Side-chain changes in a nanobody designed against a Pseudomonas crAss001_48 related protein

The target is a crAss001_48 related protein from Pseudomonas, or possibly one domain of it: MRSKLADAAAPHPIAGDISHYPPHQQRVLIEYVELGDKLNKLNGFLETDLFKSLSAAEQERMTVQRGAMGDYHGVLADRIAAFGGEA

The starting nanobody, numbered sequentially along its chain, is: QVQLVESGGGLVQAGGSLRLSCAASGIISDLATVGWYRQAPGKERELVAGIIIIVGITYYADSVKGRFTISRDNAKNTVYLQMNSLKPEDTAVYYCAAKEYRDYGLAYWGQGTQVTVSS

Backbone model:
Amino acid sequence: MRSKLADAAAPHPIAGDISHYPPHQQRVLIEYVELGDKLNKLNGFLETDLFKSLSAAEQERMTVQRGAMGDYHGVLADRIAAFGGEA
Amino acid sequence: QVQLVESGGGLVQAGGSLRLSCAASGIISDLATVGWYRQAPGKERELVAGIIIIVGITYYADSVKGRFTISRDNAKNTVYLQMNSLKPEDTAVYYCAAKEYRDYGLAYWGQGTQVTVSS
Repeated sequence: MRSKLADAAAPHPIAGDISHYPPHQQRVLIEYVELGDKLNKLNGFLETDLFKSLSAAEQERMTVQRGAMGDYHGVLADRIAAFGGEA
Repeated sequence: QVQLVESGGGLVQAGGSLRLSCAASGIISDLATVGWYRQAPGKERELVAGIIIIVGITYYADSVKGRFTISRDNAKNTVYLQMNSLKPEDTAVYYCAAKEYRDYGLAYWGQGTQVTVSS
């Protein structure tokens, strides 16, 4: 199931049994955790001197990327919150 | 604003245990995630463990699975990291981190607590 791109990513980190969620919800949970970690790493990189040494255009693109990842992460959180039904 | 304060770090022999605490000024149940990261000298900060708050699901880095347990006490507004079978490789500054919903990936961070594991 792994690809060369997947070999660079951390394994599925969830420790508990999530098999009682339907498969699509399991994928949402896993993606949420993985995206959160990537976003934290990107936020850390944006604070480095190396980032600040990049071209203005690349800095802009990476800042836009952070925004998109943050919005997506938030949507995944909303979907997770709805797993038990609308309260 | 959420403020986070870590405690419980210290010096311990390999094979020993420590319990870290993260006390929050805001209500933990209103957060999307709360978790622990660590940073050893000369290394990048890395995920240790976390909780997806609304569903109570915990997650861990592979290097700590089976040895560390994250938990929370909503009444005390506190998240814990129980660290067992400690190894010298676990030596780092441990940070508590929390995220609110729809917060462009920005996290609130504590000031960190030092954990040193001697062989």

All structures and changes in binding described here come from computation, not experiment.

Mutant 1 carries I54A in CDR2, where the isoleucine rests against target I80 and A81. It is predicted to improve binding greatly and becomes the reference, the best design so far, on which further mutants are built. Alanine keeps the contact with A81 and releases I80. Elsewhere, binder T33 trades packing on target Y32 for a hydrogen bond to it, and binder W109 leaves target N40. A smaller side chain probably lets the loop settle more comfortably against this helix.

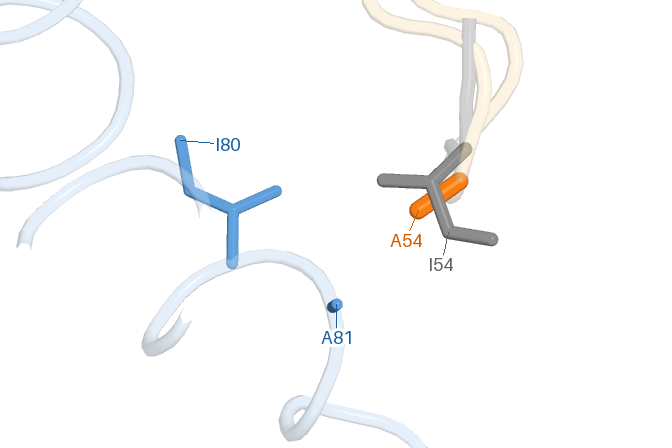
I54A beside target I80 and A81, with the old side chain gray, the new one orange and the target's residues blue. Each close-up shows one of several predicted models, with close polar atoms joined by dashes; the text follows the consensus of the predictions, so the two can differ.

Mutant 2 combines A32K, I57K and Y104W. In the reference, binder A32 (CDR1) grazes target Y32 and A77, binder I57 (CDR2) lies on target I14, Y21 and L29, and binder Y104 (CDR3) meets target D71 and G74 while hydrogen-bonding to D78. Together the mutations are predicted to impair binding severely. No reliable complex emerges, perhaps because both lysines bring charge to largely nonpolar surfaces.

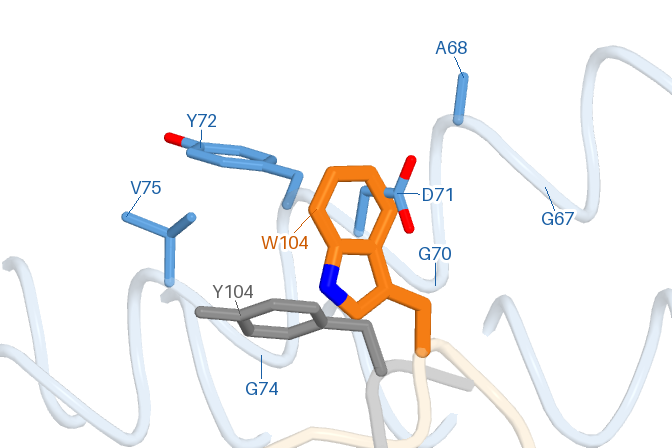
Y104W, laid onto the reference pose, near target G70, D71 and G74.

Mutant 3 alters the same I57 and Y104, along with Y101, a CDR3 residue lying across target A77 and A81, through I57S, Y101W and Y104N. A large impairment of binding is predicted, and the nanobody cannot be placed with confidence. Serine may cover the hydrophobic patch around target I14 poorly, but its effect is inseparable from the others.

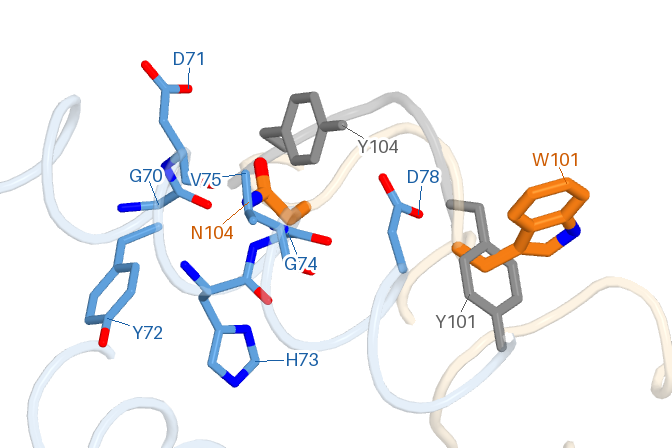
Y101W and Y104N, laid onto the reference pose, near target D71, G74 and D78.

In mutant 4, T33L and I52Y replace residues that both engage target Y32, the CDR1 threonine by a hydrogen bond and the CDR2 isoleucine by packing, while Y101V replaces the ring over target A77 and A81. This set is predicted to impair binding heavily, leaving the pose uncertain. Leucine cannot make the threonine's hydrogen bond, and larger side chains may crowd Y32.

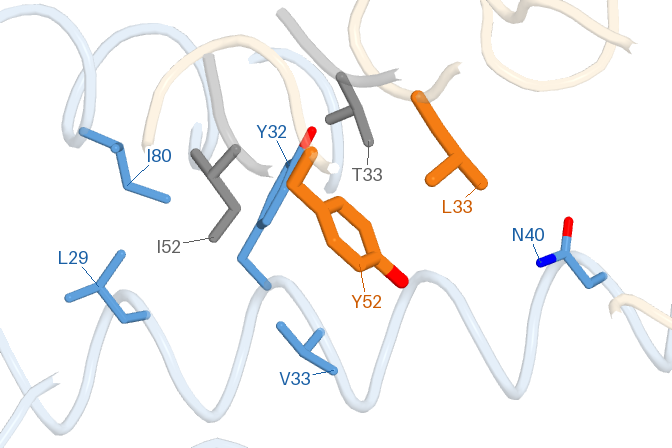
I52Y and T33L with target L29, Y32 and V33.

Mutant 5 joins I52R and V55I in CDR2 with Y101W, at positions that touch target Y32, I80 and the A77/A81 pair, respectively. Binding is predicted to be greatly impaired, with no trustworthy pose. Every replacement is larger than the original, so crowding is plausible, as is the cost of burying arginine's charge.

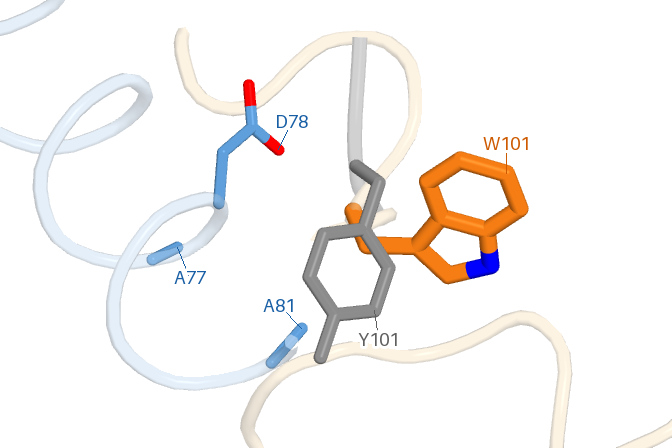
Y101W, laid onto the reference pose, with target A77, D78 and A81.

Mutant 6 contains T33G, V55T, T58I and Y59F. Binder T33 hydrogen-bonds to target Y32 and binder V55 touches target I80. Further along CDR2, T58 forms a backbone-to-backbone hydrogen bond with target A15, and Y59 covers target P13, I14 and V33. The prediction is a severe impairment of binding, without a dependable structure. Glycine removes the hydroxyl that bonds to Y32 and threonine makes position 55 more polar, though neither can be singled out.

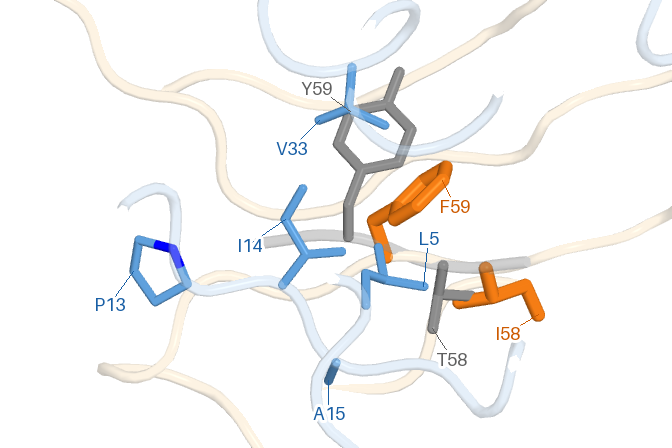
Y59F and T58I near target P13, I14, A15 and V33.

Mutant 7 carries only A32V, at the alanine that just reaches target Y32 and A77. It is predicted to impair binding. Valine packs more fully on both residues, but binder Y104 loses its hydrogen bond to target D78. The added bulk may shift the neighboring CDR3, so that closer contact in one place costs a polar interaction in another.

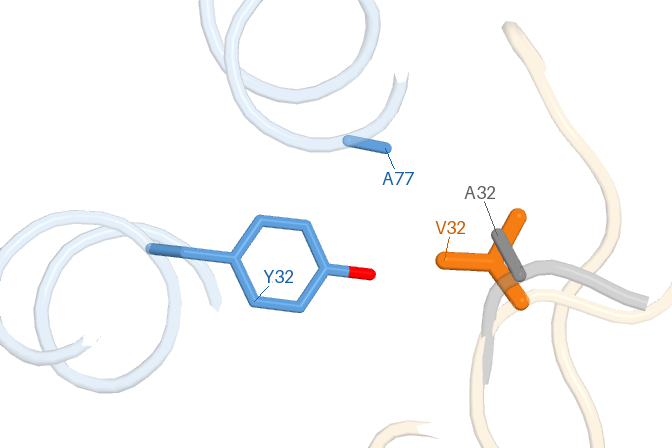
A32V with target Y32 and A77.

Mutant 8 brings together A54D, I57L, K99R and Y104L. Binder A54 sits on target A81, I57 on the patch around target I14, K99 (CDR3) on target H73, and Y104 against target D71, G74 and D78. These mutations are predicted to impair binding greatly. In the model, binder D54 stays on A81, L57 exchanges target Y21 for I18, and R99 hydrogen-bonds to target N40 and the backbone of G36. Binder L104 only brushes target R66, G70 and D71, and binder T33 reverts from hydrogen bonding to packing on target Y32. The arginine's new bonds apparently cannot offset the lost ones, or a carboxylate placed against a nonpolar alanine.

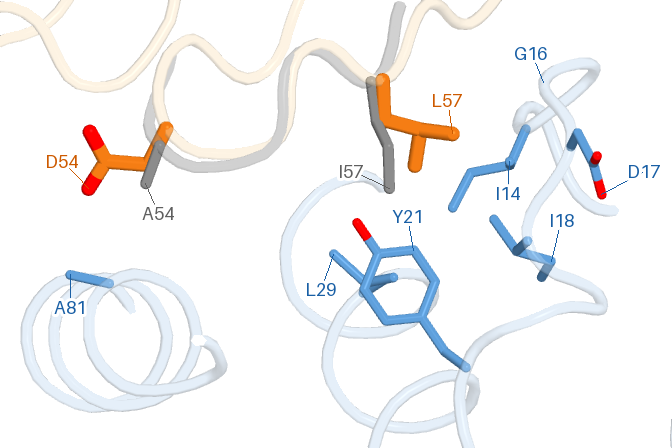
I57L and A54D with target I14, I18, Y21, L29 and A81.

Mutant 9 consists of T58Y, Y59T, K99H and Y104L. The original CDR2 pair holds the target's P13–A15 loop and V33, while the CDR3 pair meets target H73, D71, G74 and D78. Predicted binding is severely impaired, and no convincing pose is found. Removing the tyrosines at 59 and 104 may weaken separate parts of the interface at once.

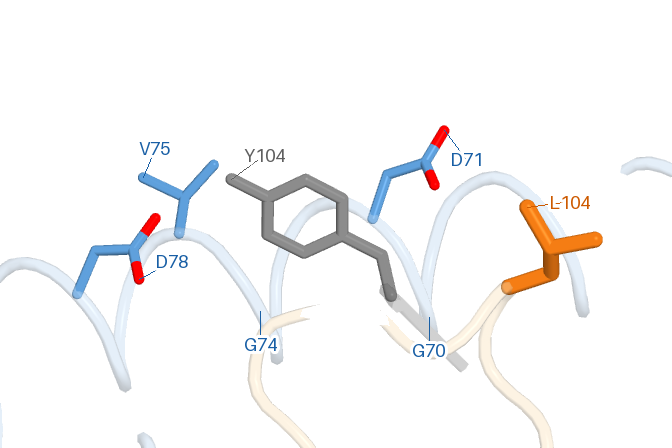
Y104L, laid onto the reference pose, near target D71, G74 and D78.

Mutant 10 revisits A32V and adds T33I, Y59D and Y101H. The CDR1 positions face target Y32, binder Y59 covers target P13, I14 and V33, and binder Y101 spans target A77 and A81. The combination is predicted to impair binding sharply, and the placement of the nanobody is unresolved. A32V is already unfavorable alone, and aspartate seems a poor substitute for a ring on a hydrophobic surface.

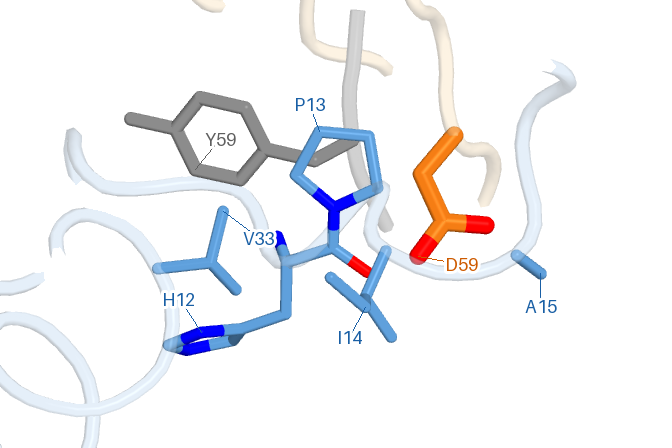
Y59D with target P13, I14 and V33.

Mutant 11 has I52T, K99R, Y101W and Y104P, replacing side chains that rest on target Y32, H73, A77/A81 and D71/G74, respectively. A major impairment of binding is predicted, with no credible complex. Proline cannot reproduce the tyrosine's hydrogen bond to target D78 and may distort CDR3. Y101W recurs among the impaired mutants, but never alone.

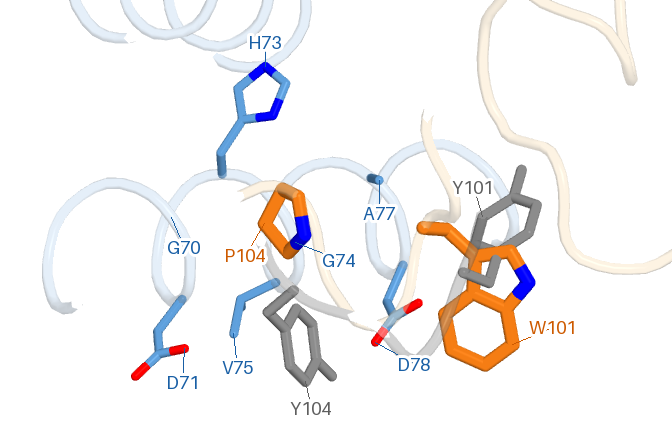
Y104P and Y101W, laid onto the reference pose, near target D71, G74, A77 and D78.

Mutant 12 introduces T33S, Y101R and Y104R. The threonine hydrogen-bonds to target Y32, and the tyrosines lie along the target helix bearing D71, G74, A77, D78 and A81. This mutant is predicted to improve binding, and all three mutations pass into the new reference. Binder S33 both hydrogen-bonds to and packs on Y32, R101 preserves the contacts with A77 and A81, and R104 forms a salt bridge with D71. Arginine probably suits this acidic helix because its long stem can pack while its tip pairs with a carboxylate, although no mutation is tested separately.

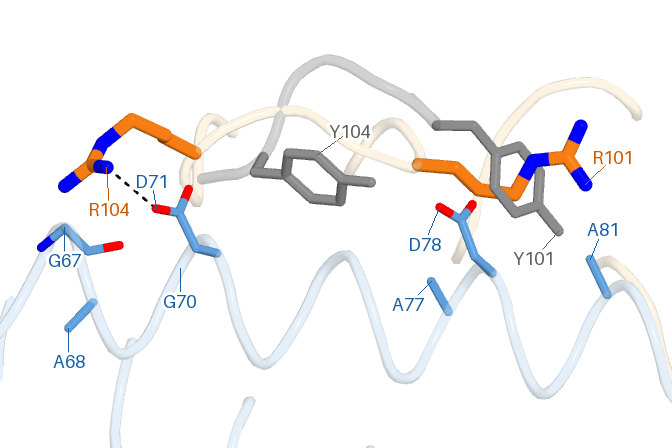
Y104R and Y101R with target D71, A77, D78 and A81.

Mutant 13 comprises I57V, T58V, K99V and D103G. In the current reference, binder I57 touches target I14 and I18, T58 pairs with the backbone of target A15, K99 lies on target H73, and D103 (CDR3) skims target G70. Binding is predicted to improve, so this mutant becomes the reference. Binder V57 also reaches target Y21, and V58 retains the backbone bond, which needs no side-chain hydroxyl. Binder V99 makes only light contact with target Y32 and H73, and G103 has no lasting contact. Binder R101 now forms a salt bridge with target D78. Better coverage of the hydrophobic patch, or removal of a negative charge near the acidic helix, could explain the gain.

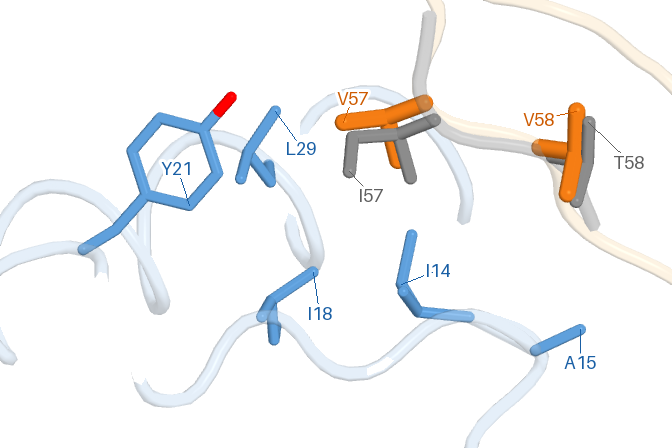
I57V and T58V with target I14, A15, I18 and Y21.

Mutant 14 makes the mutations I52L, V99I and G105D. Binder I52 packs against target Y32 and I80, V99 grazes target Y32 and H73, and the backbone of G105 (CDR3) hydrogen-bonds to target N43. The result is a predicted impairment of binding. Binder L52 and I99 keep their predecessors' contacts, whereas D105 gives up N43 to lie on target G70 and H73, hydrogen-bonding to the histidine. Binder R101 gains target A81, but binder V57, R104 and L106 lose target Y21, G67 and R66, respectively. A side chain at 105 may displace the loop.

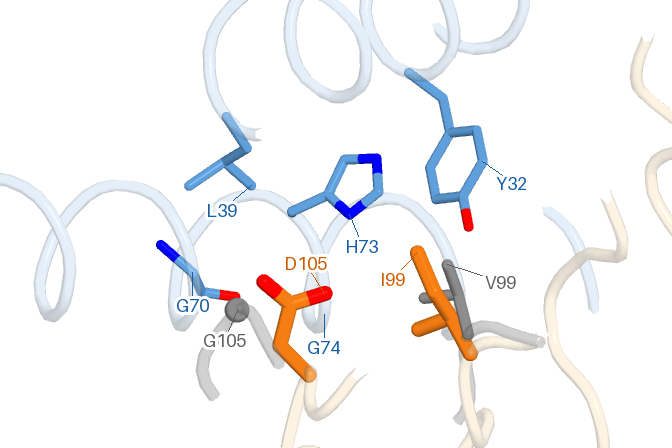
G105D and V99I, with the earlier binder laid onto the new pose, near target Y32, G70 and H73.

Mutant 15 restores two earlier residues with S33T and R101Y, and adds G105T. In the reference, these positions bond to target Y32, D78 and N43, respectively. The set is predicted to impair binding. Binder T33 keeps the hydrogen bond but not the packing, Y101 lies on target A77 and A81 with no salt bridge, and T105 hardly reaches target G70 and G74. Binder R104 loses target G67 and its salt bridge with D71, and binder L106 loses target R66. Similar losses with G105D suggest that glycine helps seat CDR3, though the missing arginine at 101 may also matter.

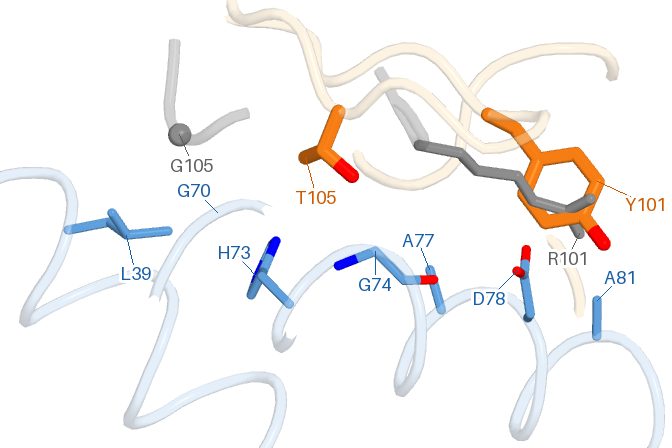
R101Y and G105T with target G70, G74, A77, D78 and A81.

Mutant 16 carries V57D, Y59H and R104Y. Binder V57 covers target I14, I18 and Y21, Y59 covers target I14 and V33, and R104 touches target G67 while pairing with D71. These mutations are predicted to impair binding greatly, and no well-defined pose remains. The likely costs are a charge on the hydrophobic patch and the loss of a salt bridge.

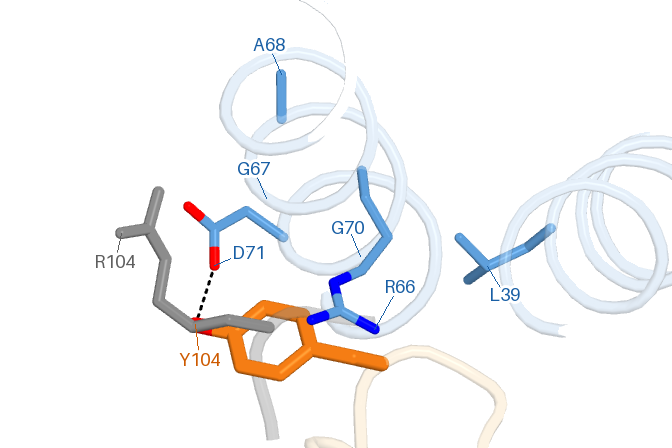
R104Y, near target R66, G67, G70 and D71.

The best design overall is mutant 13, which has a confidently modelled interface and is predicted to bind far better than the starting nanobody. It carries T33S, I54A, I57V, T58V, K99V, Y101R, D103G and Y104R.

Its sequence is: QVQLVESGGGLVQAGGSLRLSCAASGIISDLASVGWYRQAPGKERELVAGIIIAVGVVYYADSVKGRFTISRDNAKNTVYLQMNSLKPEDTAVYYCAAVERRGRGLAYWGQGTQVTVSS

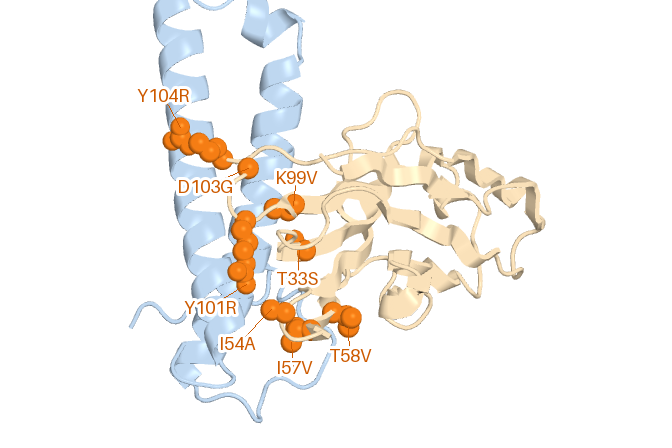
The final complex, with the target pale blue, the binder pale orange and side chains that differ from the start shown as orange spheres.

Against this target, the predictions favor a compact, hydrophobic CDR2. Binder I52 lies on target Y32 and I80, A54 on A81, V55 on I80, V57 on I14, I18 and Y21, and Y59 on I14 and V33, while the backbone at binder position 58 pairs with target A15. In CDR1 they favor small residues facing target Y32: alanine at 32 and a hydrogen-bonding serine at 33. In CDR3 they favor positive charge, with binder R101 and R102 pairing with target D78 and R104 with D71, and a glycine at 105 whose backbone reaches target N43. The framework adds contacts from binder Y37 and R45 to target N40, Y60 to A15, and K65 to P13.

The predictions disfavor extra bulk at binder positions 32 and 54, the only sites mutated alone. More tentatively, because these mutations always come in groups, they argue against polar or charged residues at 57, replacement of I52 or Y59, tryptophan at 101, and a side chain at 105.